The starting design was a 64-residue minibinder directed against a bacterial metal-dependent hydrolase. All structures and outcomes described here were computed, and none rests on a binding measurement.

Target sequence: MRTVGHIITSAGVSCASYYVYRSRKAALASFLVGFLIDLDHIFDYVRAHGWKFNWVMFKEASHENYSGKLYLPLHSYELLALFFLLFKGKSRQPYRVGITVSILTHLLLDQRCNPSRKVGTYFLASRIRKRFNANQILHPDYRTASHNHSHQRKHKH

Starting design: DAAIFALRSRLRYNLGNADSLKEYADTDDDDDDEEDREYAKIRLAGVRRLVEDIRYELAALEPQ

Co-folded model of the target and the binder:
Amino acid sequence: MRTVGHIITSAGVSCASYYVYRSRKAALASFLVGFLIDLDHIFDYVRAHGWKFNWVMFKEASHENYSGKLYLPLHSYELLALFFLLFKGKSRQPYRVGITVSILTHLLLDQRCNPSRKVGTYFLASRIRKRFNANQILHPDYRTASHNHSHQRKHKH
Amino acid sequence: DAAIFALRSRLRYNLGNADSLKEYADTDDDDDDEEDREYAKIRLAGVRRLVEDIRYELAALEPQ
């Protein structure tokens, strides 16, 4: 899903959070995490290229199957569940719910809208089991295979 | 310069992708279709040709 779609969705979650809890700070937090979670692509970029940062290369790394490894540590259902279970407190409740819903919505929309994502892509245990191998974690490169022409496969007769 | 940096970055990326594709093609994992493993071998060959092209271009541009 494109960043713009995540910004729009995050704004929606933020508005709902404000309606329920009437906390401007919690609503802002829900808005920001909903699209800033994609900054974990910086971790993957640094693992592949070091700190020699180039915006063009970073943009390519975040939009393609990158360096053969897919870490994306913040894109993990397990860590989100752990955050929700551990981040308790009455004063924390607007943040806890807002952040959790915002990130969960981000992950679910990524899986639904991005054809390269498998069911297990955002389960951290699955990525660990596959040794973070991007080509195993993602569907075969559908976008490369079909980008210019009909994608009719040669099938068994 | 900037062209050399870009080519070296693409080389590093494609070497990593080739390693990933080889590992996938050699994996005996039951959750993957054999067709997908065979496709990884085809992709690996294509990536290896691209790596050779990048190395050739770098050799023409680098002062060493």

The binder's two helices were joined by an acidic loop. On the first helix, F5, S9, R12 and Y13 lay against target residues including H49, N54, M57 and S67, while N17, S20, L21, E23 and Y24 gathered around target G68 and the stretch from R131 to Q136. In the loop, D31 and D32 formed salt bridges with target R129, K130 and K118. On the second helix, D36 and Y39 rested on target P140, and R43 reached target N135 and D141.

Each variant was compared with the parent sequence, meaning the best design at that point.

## Variant 1: S20D

With S20D, the binder was predicted to bind less strongly. S20, on the first helix, had fitted against target G68 and hydrogen-bonded to its backbone and to N133 and N135. The variant had no reliable pose. Aspartate is larger, charged and unable to donate a side-chain hydrogen bond, so it probably suited this close polar site poorly. S20 was retained.

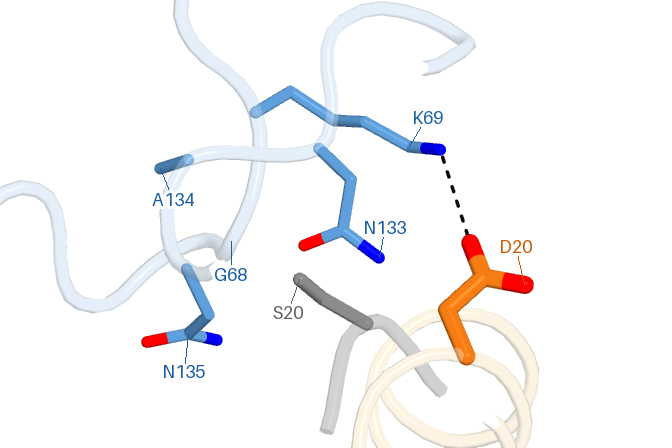
S20D beside target G68, K69, N133, A134 and N135, with the old side chain gray, the new one orange and target residues blue. Dashes in these pictures mark polar contacts in a single prediction; the text follows the consensus of the predictions, so the two can differ.

## Variant 2: D33P

The effect of D33P was to boost predicted binding. D33, in the loop, had no stable contact with the target, and proline only grazed target R143, although binder D30 gained a hydrogen bond to target Q136. Proline restricts the backbone and may have helped to position the neighboring acidic residues. This variant became the parent sequence.

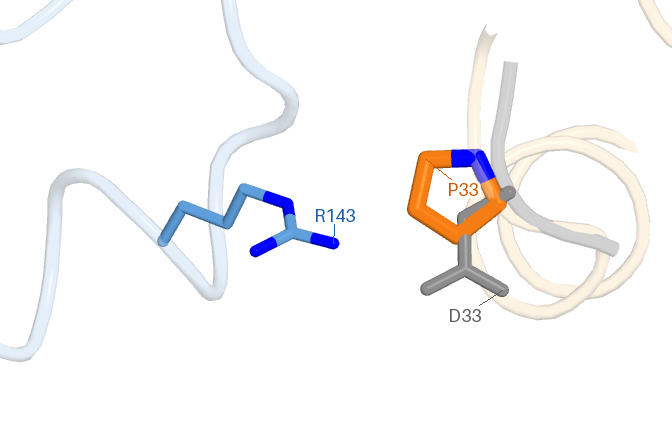
D33P near target R143.

## Variant 3: L21I

Following L21I, predicted affinity fell sharply. L21 had packed against target N135 from the first helix, and with isoleucine the binder could not be placed with confidence. The two side chains are isomers, but isoleucine branches at the β-carbon, which may have disturbed the helix or its fit against N135. The substitution was discarded.

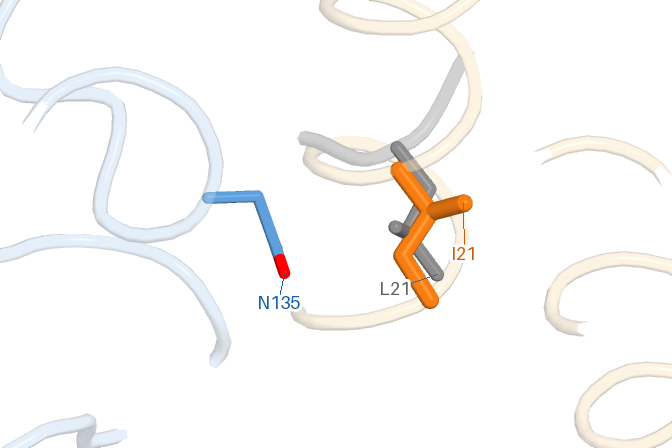
L21I beside target N135.

## Variant 4: Y24F

In the model, Y24F left the interface about as strong as before. Phenylalanine packed on target N135 and Q136 as tyrosine had, suggesting that the ring mattered more than the hydroxyl. In the loop, binder T27 gained a hydrogen bond to target R131, and D29 engaged target R129 and Q136, while D30 lost its bond to Q136. The parent sequence kept Y24.

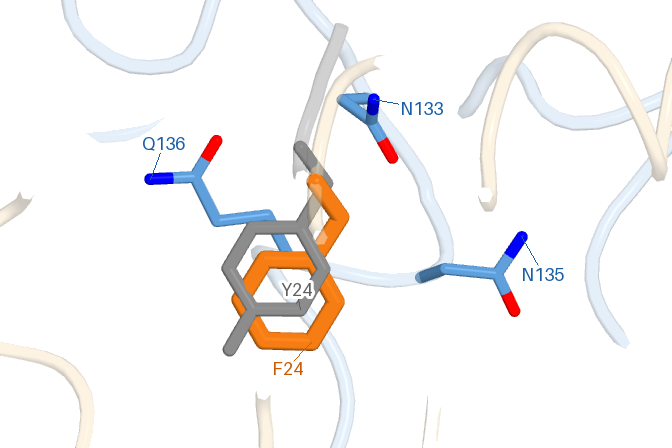
Y24F with target N133, N135 and Q136.

## Variant 5: R10S and E23S

Together, R10S and E23S were unfavorable for predicted binding. Position 10 of the first helix only brushed the target with either residue. E23, however, had formed a salt bridge with target R131 and a hydrogen bond to N133, and the short, neutral serine kept only a faint contact with N133. Binder D36 also lost a salt bridge to target R143, while N17 gained a hydrogen bond to target N65. Losing the E23 carboxylate was the likelier cause, though it was not tested alone. Neither substitution was kept.

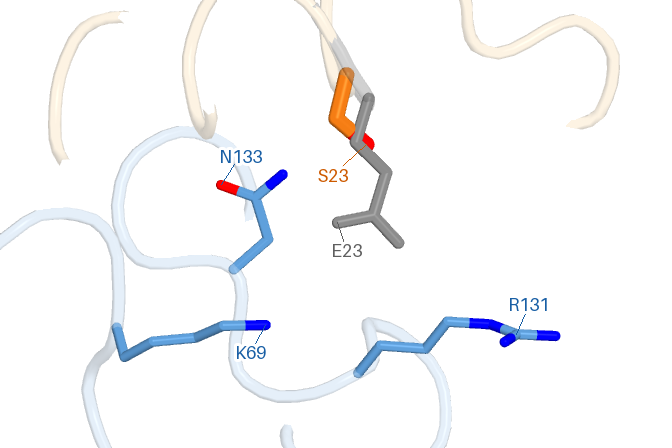
E23S with target K69, R131 and N133.

## Variant 6: D30P and P63A

When D30P and P63A were introduced, the binder was predicted to bind more strongly. Proline at loop position 30 gave up the hydrogen bond to target Q136, but binder D29 took over that partner and formed a salt bridge with target R129. Binder E23 also packed against target R131. Position 63, at the end of the second helix, had no lasting target contact before or after. A stiffer loop or a more regular helix end could have helped, and the two could not be separated. Both were carried forward.

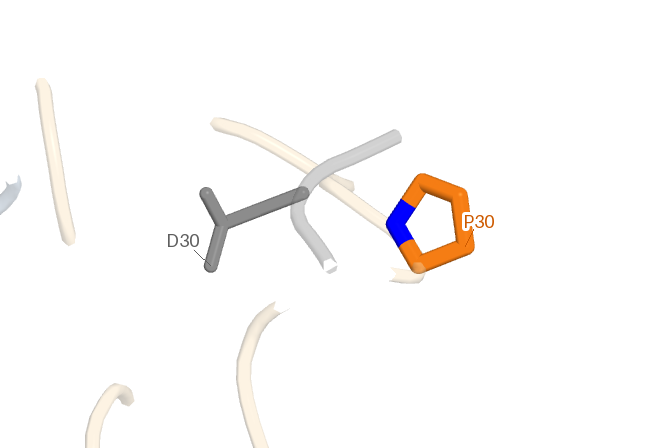
D30P, with the old binder laid onto the new pose and no target residue close enough to be drawn.

## Variant 7: D32E

What D32E did was reduce predicted binding. In the loop, D32 had paired with target K118 and hydrogen-bonded to Q136. Glutamate kept both interactions, added a salt bridge to target K130 and packed on Q136. Elsewhere, binder D29 lost its bond to Q136 and D36 its packing on target Y142. The longer side chain may therefore have gained contacts at its neighbors' expense. D32 was retained.

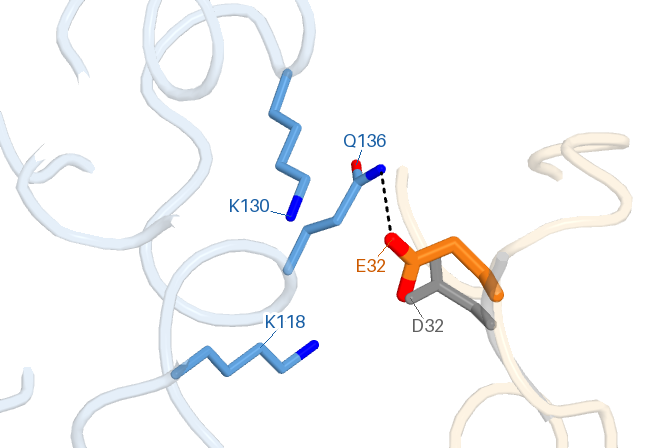
D32E with target K118, K130 and Q136.

## Variant 8: A2P

After A2P, computed affinity increased. Neither residue made a steady target contact, and the variant lost both the packing of binder D36 on target Y142 and the salt bridge from R43 to target D141. The contacts thus did not explain the gain, although proline is often well accommodated in the first turn of a helix. This variant became the parent sequence.

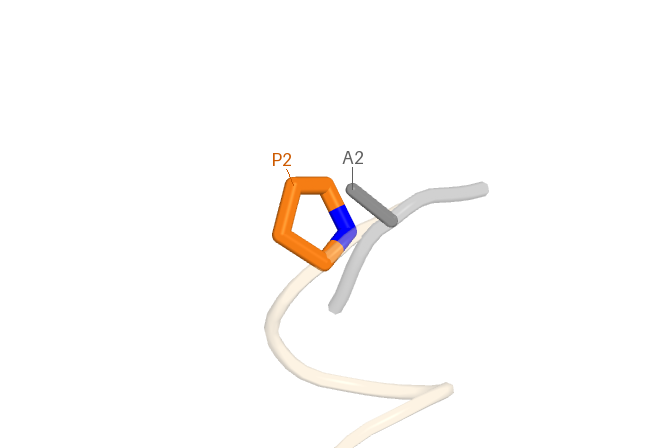
A2P, with no target residue close enough to be drawn.

## Variant 9: N17W

Modelling indicated that N17W greatly weakened the interface. N17, on the first helix, had hydrogen-bonded to target N135. Tryptophan instead packed on target N65, S67, G68 and A145 and made a backbone hydrogen bond to S67, and the binder shifted. Binder Y13 and E23 gained contacts with target H49 and K69, respectively, but S20 lost hydrogen bonds to N133 and N135, and R12 its backbone bond to S67. The added packing apparently could not replace this polar network. The substitution was discarded.

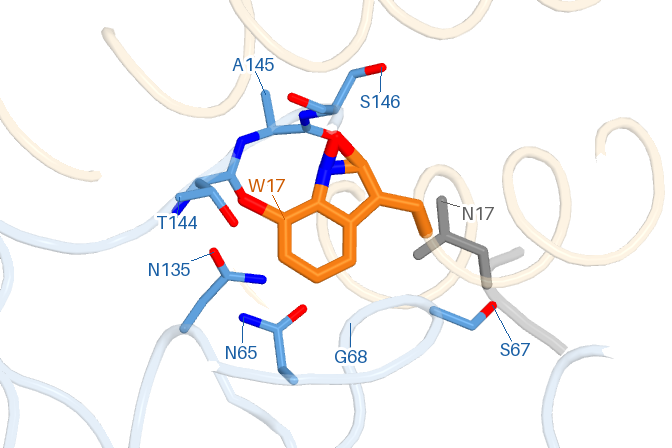
N17W among target N65, S67, G68, N135, T144, A145 and S146.

## Variant 10: N17I

N17I was strongly unfavorable for predicted binding, and no dependable pose emerged. Isoleucine is much smaller than tryptophan, so bulk alone was unlikely to explain both results. Neither replacement had the amide with which asparagine bonded to target N135, which suggested a need for that polar group. N17 was retained.

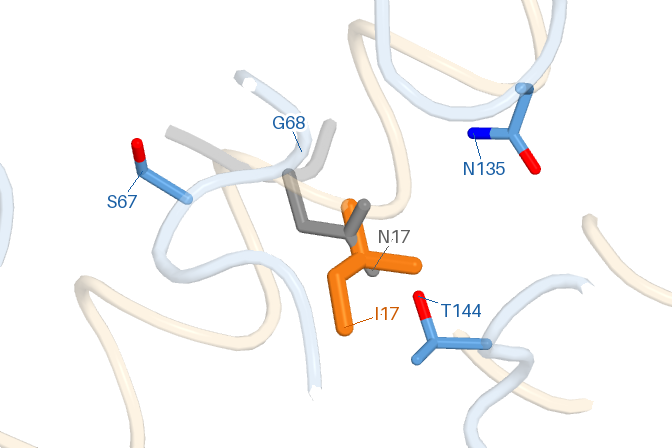
N17I with target S67, G68, N135 and T144.

## Variant 11: L21V and E23W

Carrying L21V and E23W, the binder was expected to bind far less strongly. Its placement on the target became uncertain. Valine put a β-branched residue against target N135, as isoleucine had, and tryptophan removed the charge that paired with target R131. Either change to the first helix could have been responsible, and neither was kept.

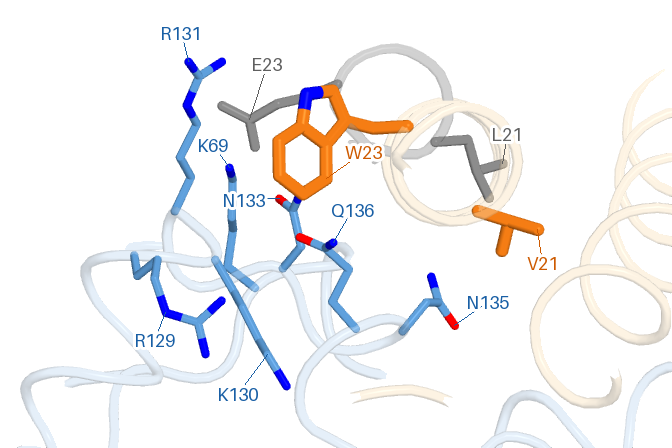
E23W and L21V with target K69, R129, K130, R131, N133, N135 and Q136.

## Variant 12: G16N and S20I

The combined effect of G16N and S20I was a large reduction in predicted binding. G16 had lightly touched target S67 and G68, one helical turn from S20, and the variant had no convincing pose. Both substitutions added bulk where the helix approached the target closely, and isoleucine also lacked the serine hydroxyl. Crowding was plausible, as with S20D, but the contribution of G16N was unresolved. Both were discarded.

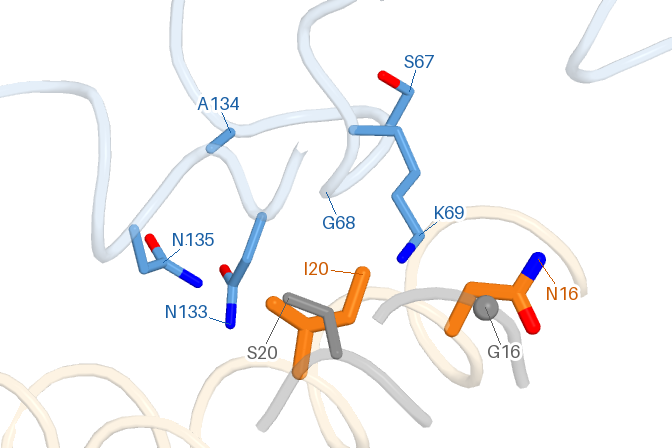
S20I and G16N with target S67, G68, K69, N133, A134 and N135.

## Variant 13: F5S and D36E

Following F5S and D36E, predicted affinity decreased. Serine lost the packing that F5 had made on target N54. On the second helix, D36 had packed on target P140 and R143, hydrogen-bonded to Y142 and formed a salt bridge with R143. Glutamate paired with target K118 instead, and binder E35 also lost its salt bridge to R143. Either the missing ring or the redirected carboxylate could have accounted for the decline. The parent sequence was unchanged.

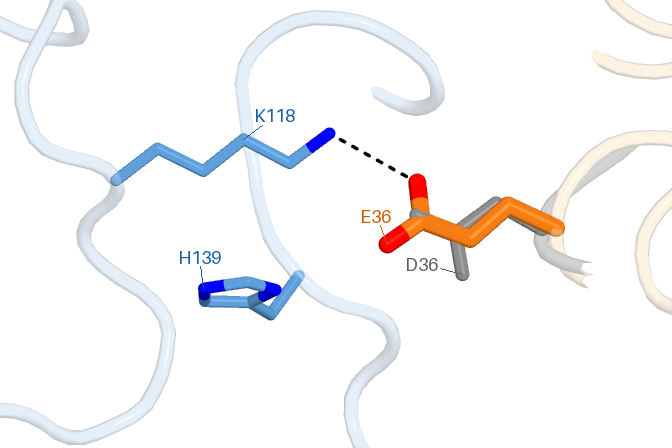
D36E with target K118 and H139, the old binder laid onto the new pose.

## Variant 14: N14S and E23K

In the model, N14S with E23K weakened the interface considerably. Position 14 of the first helix had no steady target contact in either form. Lysine at 23 lost the interactions with target R131 and N133 and brought a positive charge close to target K69. Binder R12 also lost its backbone bond to target S67, and E35 its salt bridge to R143. Charge reversal was the more probable explanation, though N14S was not excluded. Neither was carried forward.

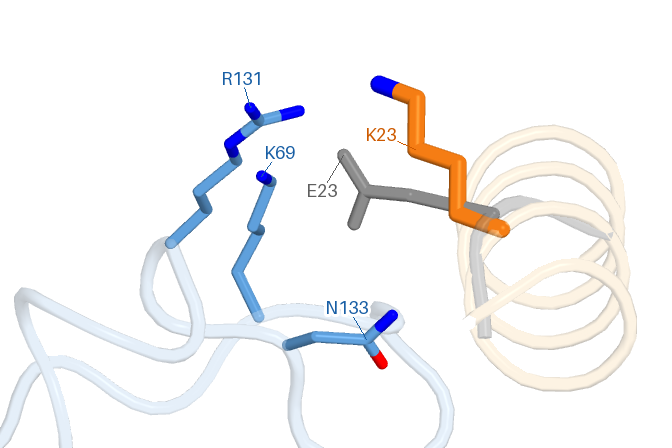
E23K with target K69, R131 and N133.

## Variant 15: D29E

D29E was unfavorable for computed binding. Glutamate preserved the loop's salt bridge to target R129 and hydrogen bond to Q136. However, binder E23 lost its packing on target R131, D32 its bond to Q136 and E35 its salt bridge to R143. As at position 32, an extra methylene seemed to unsettle surrounding contacts. D29 was retained.

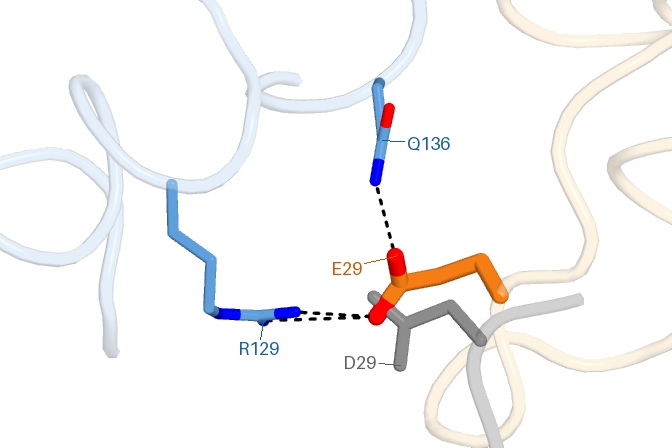
D29E with target R129 and Q136.

## Variant 16: R12S and R43L

With R12S and R43L, the binder was predicted to bind much less strongly. R12, on the first helix, had packed on target H49, hydrogen-bonded to its backbone and made a backbone bond to S67, whereas serine only skimmed M57. R43, on the second helix, had hydrogen-bonded to target N135, whereas leucine merely brushed H149. The binder moved, and although Y13 gained packing on target A61, D29 and D31 lost salt bridges to R129 and E35 lost its bridge to R143. One or both arginines probably helped to fix the orientation. Both were retained.

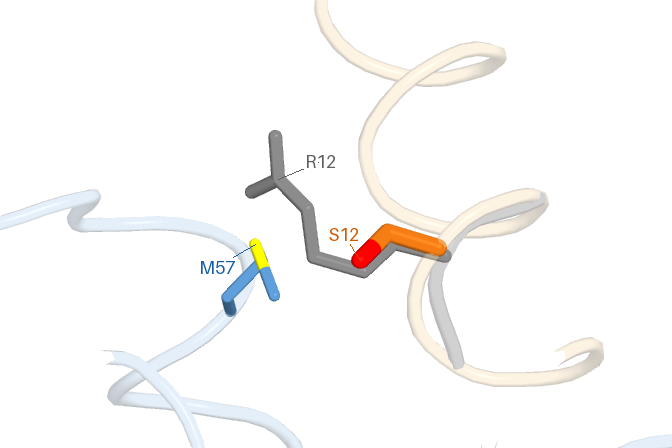
R12S near target M57, with the old binder laid onto the new pose.

## Final design

The best design was variant 8, which carried A2P, D30P, D33P and P63A. Its interface was modelled with confidence, and its predicted binding was far better than that of the starting design.

Final sequence: DPAIFALRSRLRYNLGNADSLKEYADTDDPDDPEEDREYAKIRLAGVRRLVEDIRYELAALEAQ

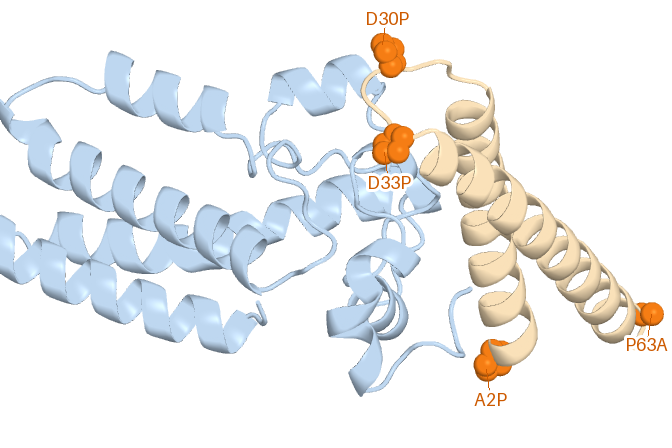
The final complex, with the target pale blue, the binder pale orange and side chains that differ from the start shown as orange spheres.

## What the predictions favored

The modelled interface centered on target N135, which was contacted by binder N17, S20, L21, Y24 and R43. The predictions favored an amide at 17, a small hydroxyl side chain at 20, leucine at 21 and an aromatic ring at 24, where tyrosine and phenylalanine performed alike. Evidence from paired substitutions also supported keeping F5, R12, G16 and R43, without establishing each individually.

The target's K118, R129, R131 and R143 were met by acidic residues at binder positions 23, 29, 31, 32, 35 and 36. Aspartate was preferred to glutamate at 29 and 32, and possibly at 36, and every variant that replaced E23 fared worse. The gains came from positions with little or no target contact in the final design, each step introducing a proline in the loop or at the start of the first helix.

The predictions argued against hydrophobic replacements at 17, added bulk at 20, β-branching at 21, a positive charge at 23 and longer acidic side chains in the loop, even where a replacement made more contacts of its own.